# Substitutions in a minibinder against a Ditylum brightwellii PUB domain

The surface this binder covers is mostly helical, with a nonpolar patch bordered by polar and charged side chains, plus a short stretch of strand and loop. It belongs to a PUB domain-containing protein from Ditylum brightwellii. The 78-residue minibinder meets it with its second and third helices.

Target: MAALSKALQILSFTTTTNTNNKAGINMLYLYLRNLSNHPTVPRYRKIYTNNATYSKNVVLLDGGKELLKSVGFEEFASVLEWNDGEDDDGEEGGENRLALVKDAVAALELLKYGKKKD

Starting binder: SKLEASISRQIEANKDNPANLADVVMGAQLKLEEIKDELFEAKDKDSPANLALMRTAAILRKMIPKAPRALDRAMAKQ

Structure prediction before any mutation:
């Protein structure tokens, strides 16, 4: 929870001070919405960090990778990979990572639409 | 349409490369999201430009589901 809140703070500050990050916010939203809607589908648990969609839109966005890691993505050589935490003690394993993903989606929706109305 | 043909070529050309197929999917989804944002802000959706955006969005909605099948196949080969 604390890591998620910190990453969202950075993103909120970034969107206030930089108008060219819309594509990055949309990419984060799509990665996490896809995962939130299909948490057991392997293709949505993996982000290829050398892909142009990631490197062009997410790498340059302060807080972007941090948000993904805060909800359970782990960094390997060229991949971020999400694990639901079931390796931890069954039902009482670490944080409910899917709940973090859904919280992040809701927060990103607020960033996308709440600030545009102003 | 040119967009349909382009996406089909990208899927076929990368049928054995899961990273590249994921890039095709995410690129198409990003474009669709950008179109949705632009249409949401538009006052005159009947303008020729906005009608063209609606047609592009329809093509993307049709084509985006085709890439996950290829992506799942490519991931299974690893």
């Amino acid at each position: 929870m604390a890591a998620l809140s910190k990453a969202l703070q950075i993103l909120s500050f970034t969107t206030t001070t930089n108008t060219n990050n819309k594509a990055g916010i949309n990419m984060l939203y799509l990665y996490l919405r896809n995962l939130s809607n299909h948490p057991t589908v392997p293709r949505y648990r993996k982000i290829y960090t050398n892909n142009a969609t990631y490197s062009k839109n997410v790498v340059l966005l302060d807080g972007g990778k941090e948000l993904l890691k805060s909800v359970g993505f782990e960094e390997f050589a060229s991949v971020l990979e999400w694990n639901d935490g079931e390796d931890d003690d069954g039902e009482e394993g670490g944080e409910n990572r899917l709940a973090l993903v859904k919280d992040a989606v809701a927060a990103l929706e607020l960033l996308k639409y709440g600030k545009k109305k102003d | 349409s040119k967009l349909e043909a382009s996406i089909s070529r990208q899927i076929e050309a990368n049928k054995d490369n899961p990273a590249n197929l994921a890039d095709v999917v995410m690129g198409a989804q990003l474009k669709l999201e950008e179109i949705k944002d632009e249409l949401f802000e538009a006052k005159d959706k009947d303008s020729p430009a906005n009608l063209a955006l609606m047609r592009t969005a329809a093509i993307l909605r049709k084509m985006i589901p085709k890439a996950p099948r290829a992506l799942d196949r490519a991931m299974a080969k690893q």

Every structure and every gain or loss in binding here comes from computation, with no experimental check. Residues belong to the binder unless marked as the target's.

## 1. M26->Y

M26, in helix 2, rests against target M27, L30, Y31 and T53. Predicted affinity rises with tyrosine, and this variant becomes the running best. Y26 keeps those partners and adds a hydrogen bond to target N34, while nearby P18 and D23 gain contacts. A ring with a polar tip plausibly suits a nonpolar patch with a polar rim.

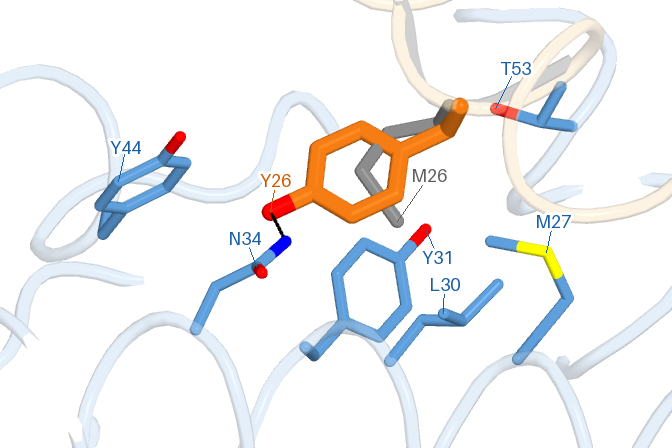
M26->Y beside target M27, L30, Y31 and N34, with the old side chain gray, the new one orange and target residues blue. In every panel, a dashed line is a polar contact in that particular model; a bond that most other predictions lack is treated as absent in the text.

## 2. D23->Q/D37->Q

Both aspartates are in helix 2. D23 hydrogen-bonds to target N51, A52 and T53, while D37 bonds to target N26 and forms a salt bridge with target K112. The variant is a poorer predicted binder. Q23 loses the bonds to target N51 and T53, and Q37 trades its salt bridge for a backbone hydrogen bond. Either loss could be responsible.

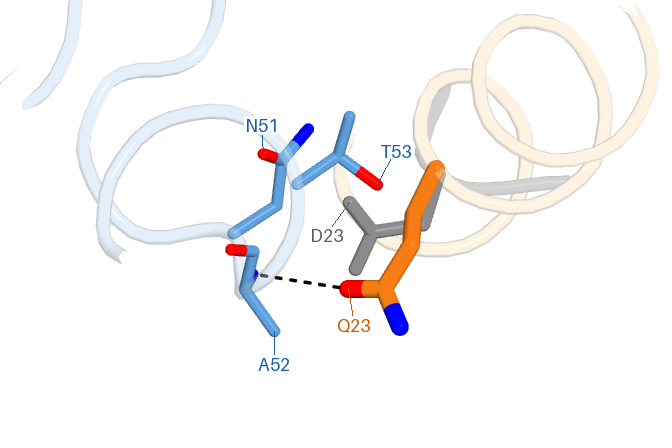
D23->Q near target N51, A52 and T53.

## 3. A19->M/L30->F

In helix 2, A19 touches target Y48 and bonds through its backbone to target N51; L30 lies against target M27 and L30. Predicted affinity is about unchanged, so the running best stays. M19 keeps alanine's contacts and F30 additionally reaches target A23, N26 and N57, but P18 and D23 lose contacts, perhaps offsetting the gain.

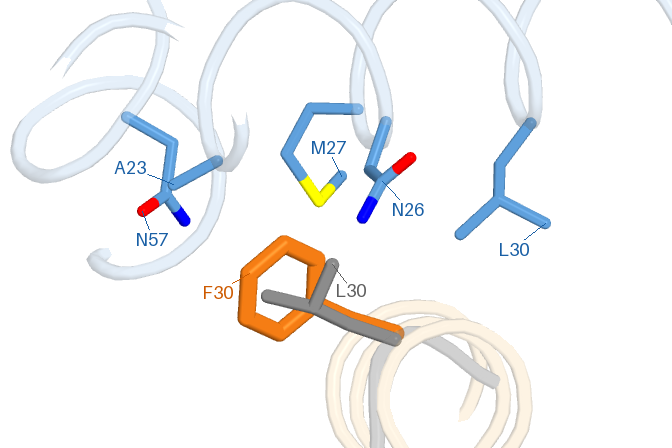
L30->F among target A23, N26, M27, L30 and N57.

## 4. Y26->W/L30->M

Y26 covers the nonpolar patch and bonds to target N34, with L30 alongside on target M27 and L30. The pair is predicted to be harmless, but is not carried forward. W26 gives up the hydrogen bond and reaches target Y44, while M30 adds target A23 and N26. The patch seems able to accommodate a larger ring.

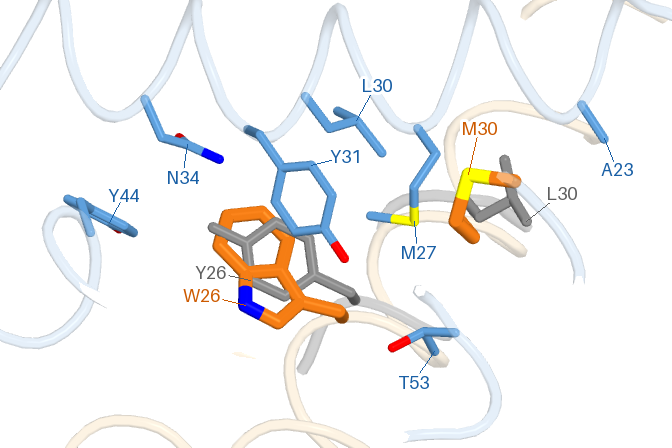
Y26->W/L30->M with target M27, L30, Y31, N34 and Y44.

## 5. Q29->D/M75->V

Q29, in helix 2, touches target L30 and hydrogen-bonds to target N34; M75, in helix 3, leans on target R43. Predicted affinity falls sharply. D29 loses the hydrogen bond, although V75 touches target P42, R43 and K46. A shorter, charged side chain beside a leucine is a plausible culprit, but valine also suits helices poorly.

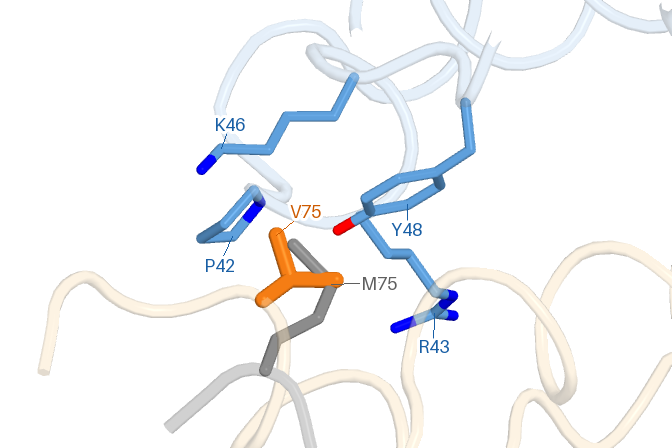
M75->V near target P42, R43 and K46.

## 6. A28->T/N50->S

Neither A28 in helix 2 nor N50 in helix 3 has a steady target contact. The variant is a better predicted binder, and both substitutions join the running best. The new residues also stay clear of the target, and Y26 loses its bond to target N34, so the contacts do not explain the gain.

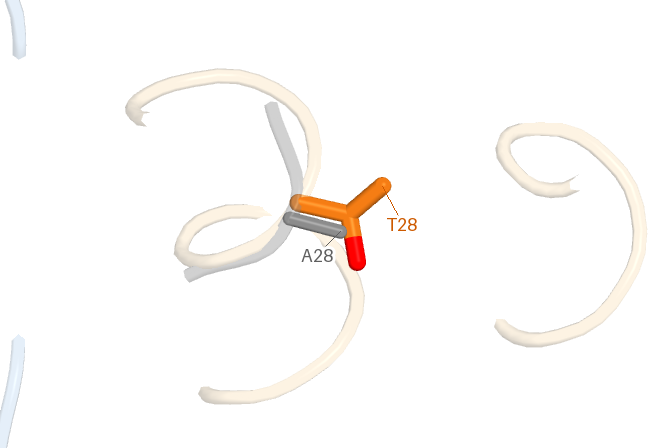
A28->T, with no target residue close enough to be drawn.

## 7. G27->A/Q29->M

G27, in helix 2, only grazes target T53, while Q29 bonds to target N34. Together the substitutions are predicted to be harmful. A27 remains marginal, and M29 still touches target L30 but loses the hydrogen bond. That loss may matter, though P18 and D23 also shed contacts.

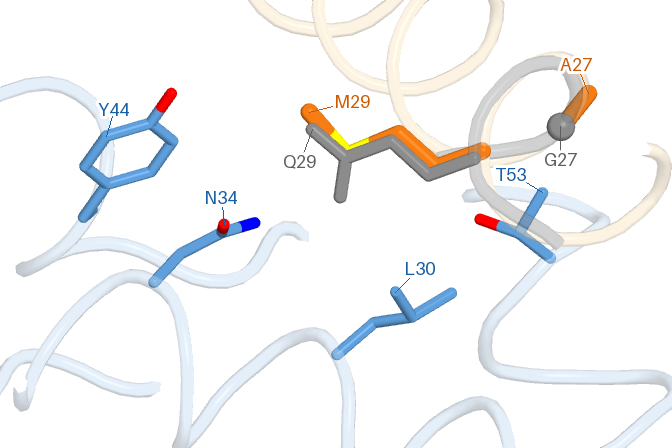
G27->A/Q29->M with target L30, N34 and T53.

## 8. G27->A/P68->I

G27 again just brushes target T53, and P68, in helix 3, sits against target R43. Predicted affinity rises, and both substitutions are kept. A27 and I68 have the same partners as their predecessors, while Y26 picks up target T53. Replacing glycine and proline may steady the helices, and isoleucine can cover arginine's aliphatic stem, but neither substitution is tested alone.

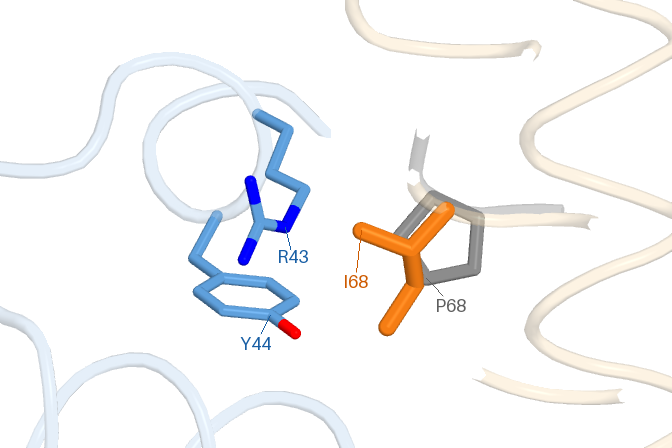
P68->I beside target R43 and Y44.

## 9. Y26->I/D37->E

In the new running best, Y26 covers the patch and again bonds to target N34; D37 contacts target K22, N26 and K112. The result is a poorer predicted binder. E37 gains a salt bridge to target K22, but I26 loses target L30 and N34. Reduced coverage of the patch is the likelier cause.

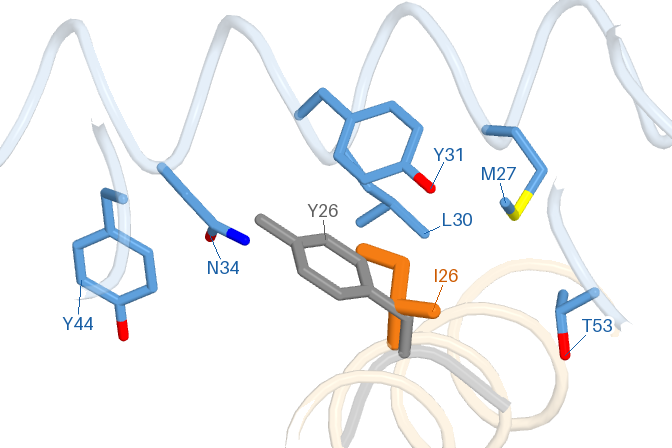
Y26->I facing target M27, L30, Y31, N34 and T53.

## 10. A19->R/L30->V

A19 contacts target Y48 and N51, and L30 rests on target M27. Predicted affinity falls. R19 adds a hydrogen bond to target N50 and V30 touches target M27 and L30, but E33 loses target N26, Y29 and its salt bridge to target K112. That indirect disturbance may outweigh the additions.

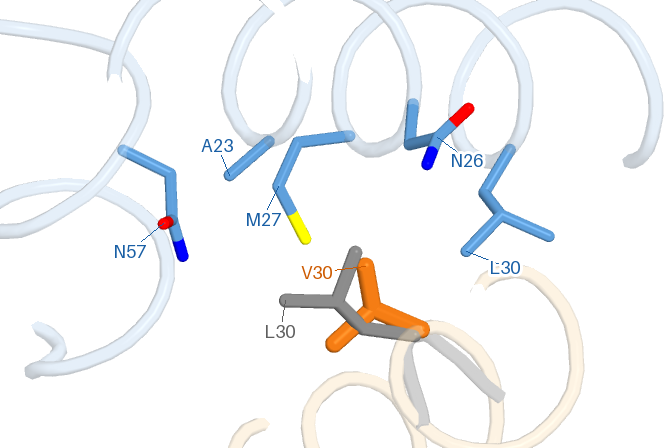
L30->V near target N26, M27 and L30.

## 11. L30->I/I68->L

L30 touches target M27, and I68 touches target R43. Exchanging these isomers is predicted to be harmful. I30 adds target N26 and L30 while L68 stays on target R43, so the contacts offer no clear explanation. Branching next to the backbone may be unwelcome at position 30.

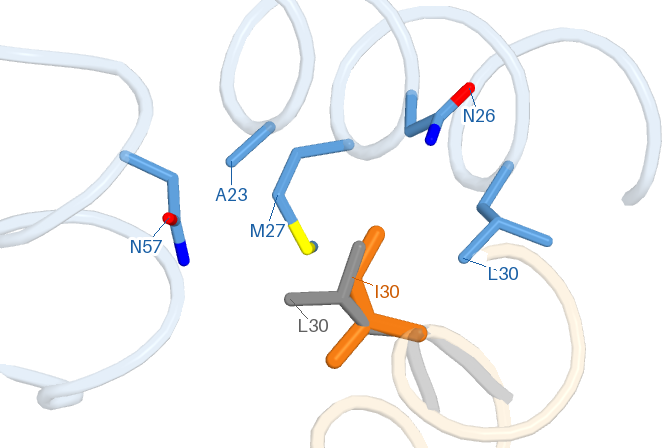
L30->I near target N26, M27 and L30.

## 12. A5->K/Y26->M

A5, in helix 1, has no steady target contact, whereas Y26 spans the patch out to target N34. This variant is a poorer predicted binder. K5 also stays off the target, and M26 lets go of target T53 and N34. Losing the ring is the likely reason, consistent with variant 1.

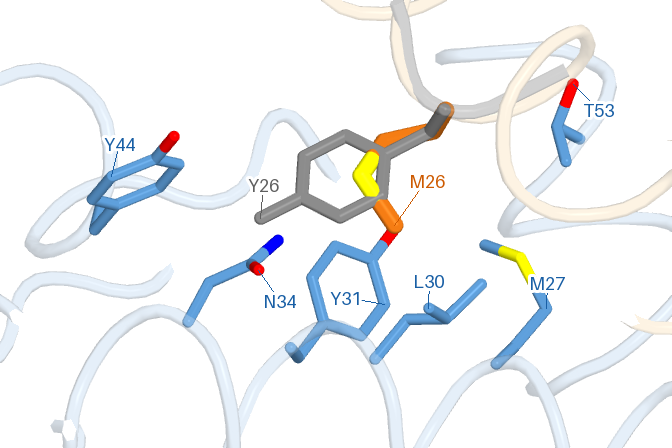
Y26->M with target M27, L30, Y31, N34 and T53.

## 13. N20->Q/E33->Q

In helix 2, N20 skims target N51, while E33 touches target N26 and Y29, bonds to target Y113 and forms salt bridges with target R33 and K112. Predicted affinity holds about level, and the running best stands. Q20 remains peripheral, and Q33 loses only the salt bridges. New contacts from D37 and F40 to target Y113 may compensate.

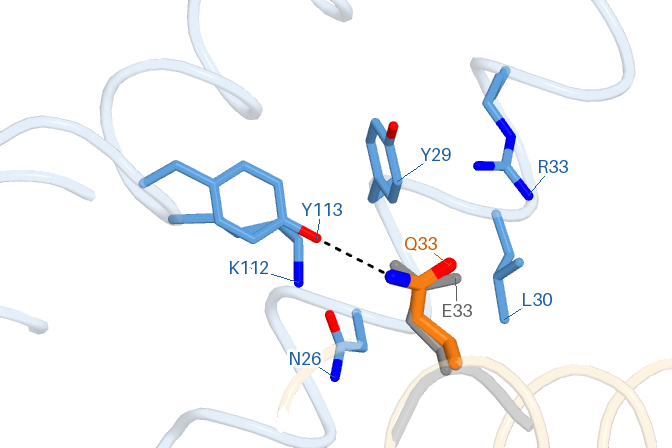
E33->Q among target N26, Y29, R33, K112 and Y113.

## 14. Y26->F/D72->N

Y26 bonds to target N34 from the patch, and D72, in helix 3, forms a salt bridge with target R43. The variant is a much poorer predicted binder. F26 loses target N34 and T53 while reaching target Y44, and N72 keeps only a hydrogen bond to the arginine. Since variant 4 manages without the hydroxyl, the lost charge is suspect, though not isolated.

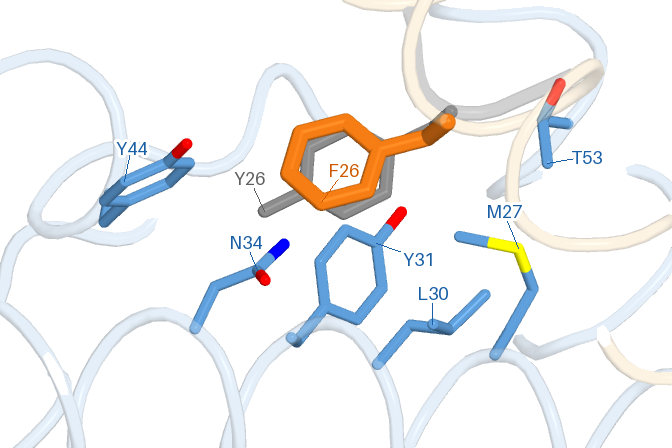
Y26->F with target M27, L30, Y31, N34 and Y44.

## 15. Y26->V

Y26 contacts target M27, L30, Y31, T53 and N34. On its own, this substitution is predicted to be very harmful. V26 no longer reaches target L30 or N34, and M75 slips off target P42. Valine is probably too short to fill the site.

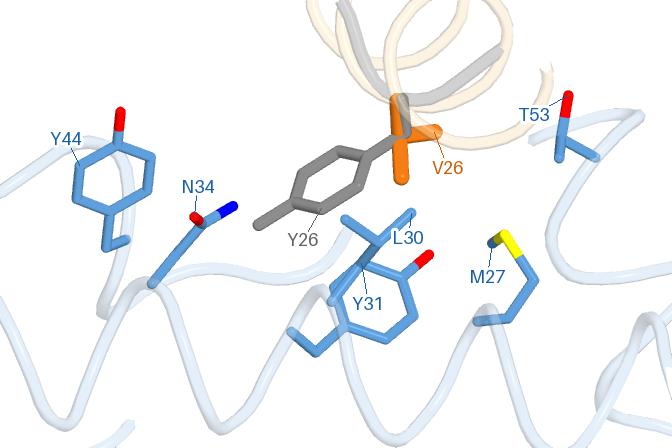
Y26->V facing target M27, L30, Y31, N34 and T53.

## 16. D23->N/L30->I

D23 touches target N51 and bonds to the side chain and backbone of target T53; L30 lies on target M27. Predicted affinity falls steeply. N23 keeps aspartate's contacts and I30 adds target N26 and L30, yet Y26, Q29 and E33 each lose an interaction, including Q29's bond to target N34. Helix 2 may seat less well, through either substitution.

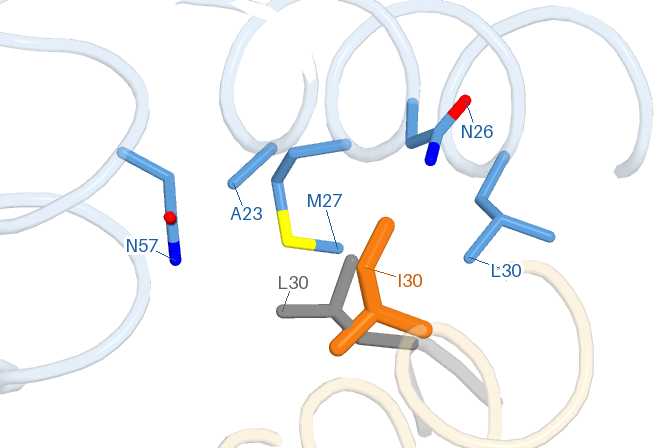
L30->I with target A23, N26, M27, L30 and N57.

## 17. Y26->A/D72->I

Y26 fills the patch, and D72 pairs with target R43. The variant is a far poorer predicted binder. Its modelled placement is too uncertain to assign contacts. Removing both the ring and the charge probably weakens the hold of both helices.

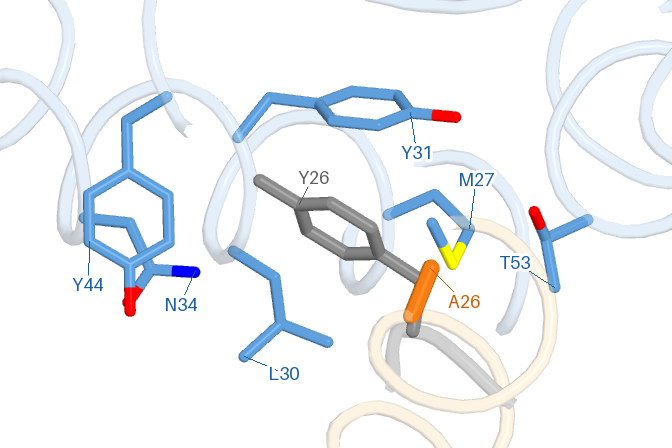
Y26->A laid onto the earlier design's pose, with target M27, L30, Y31, N34 and T53.

## What this target wants from a binder

The best design overall is variant 8, carrying M26->Y/G27->A/A28->T/N50->S/P68->I. It is a far better predicted binder than the start, with a confidently modelled interface.

Final binder: SKLEASISRQIEANKDNPANLADVVYATQLKLEEIKDELFEAKDKDSPASLALMRTAAILRKMIPKAIRALDRAMAKQ

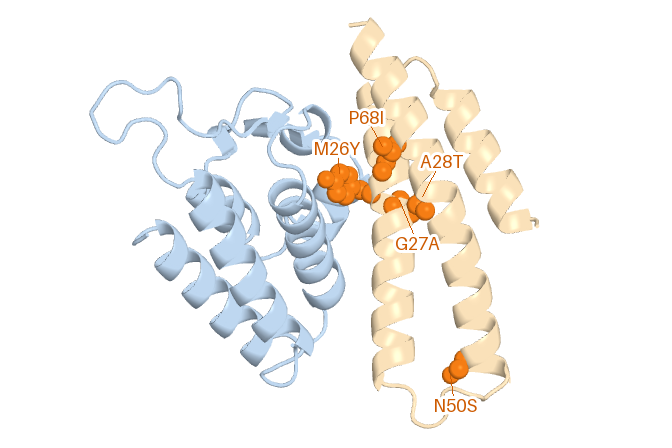
The final complex, with the target pale blue, the binder pale orange and side chains that differ from the start as orange spheres.

The predictions most clearly favor a large aromatic at position 26, over target M27, L30, Y31 and T53. Tyrosine can also bond to target N34, and tryptophan is tolerated alongside M30. Aliphatic residues fare worse.

The remaining preferences rest on paired substitutions and are less certain. On helix 2, the predictions favor D23 at target N51 and T53, Q29 reaching target N34, and D37 near target K112. Position 30 appears to want leucine, with phenylalanine or methionine tolerated, while the charge at 33 seems dispensable. On helix 3, they favor an acidic residue at 72 facing target R43, surrounded by nonpolar I68, L71 and M75.

They argue against shrinking position 26, placing valine or isoleucine at 30, and neutralizing D23 or D72. Extra contacts alone do not reliably raise predicted affinity.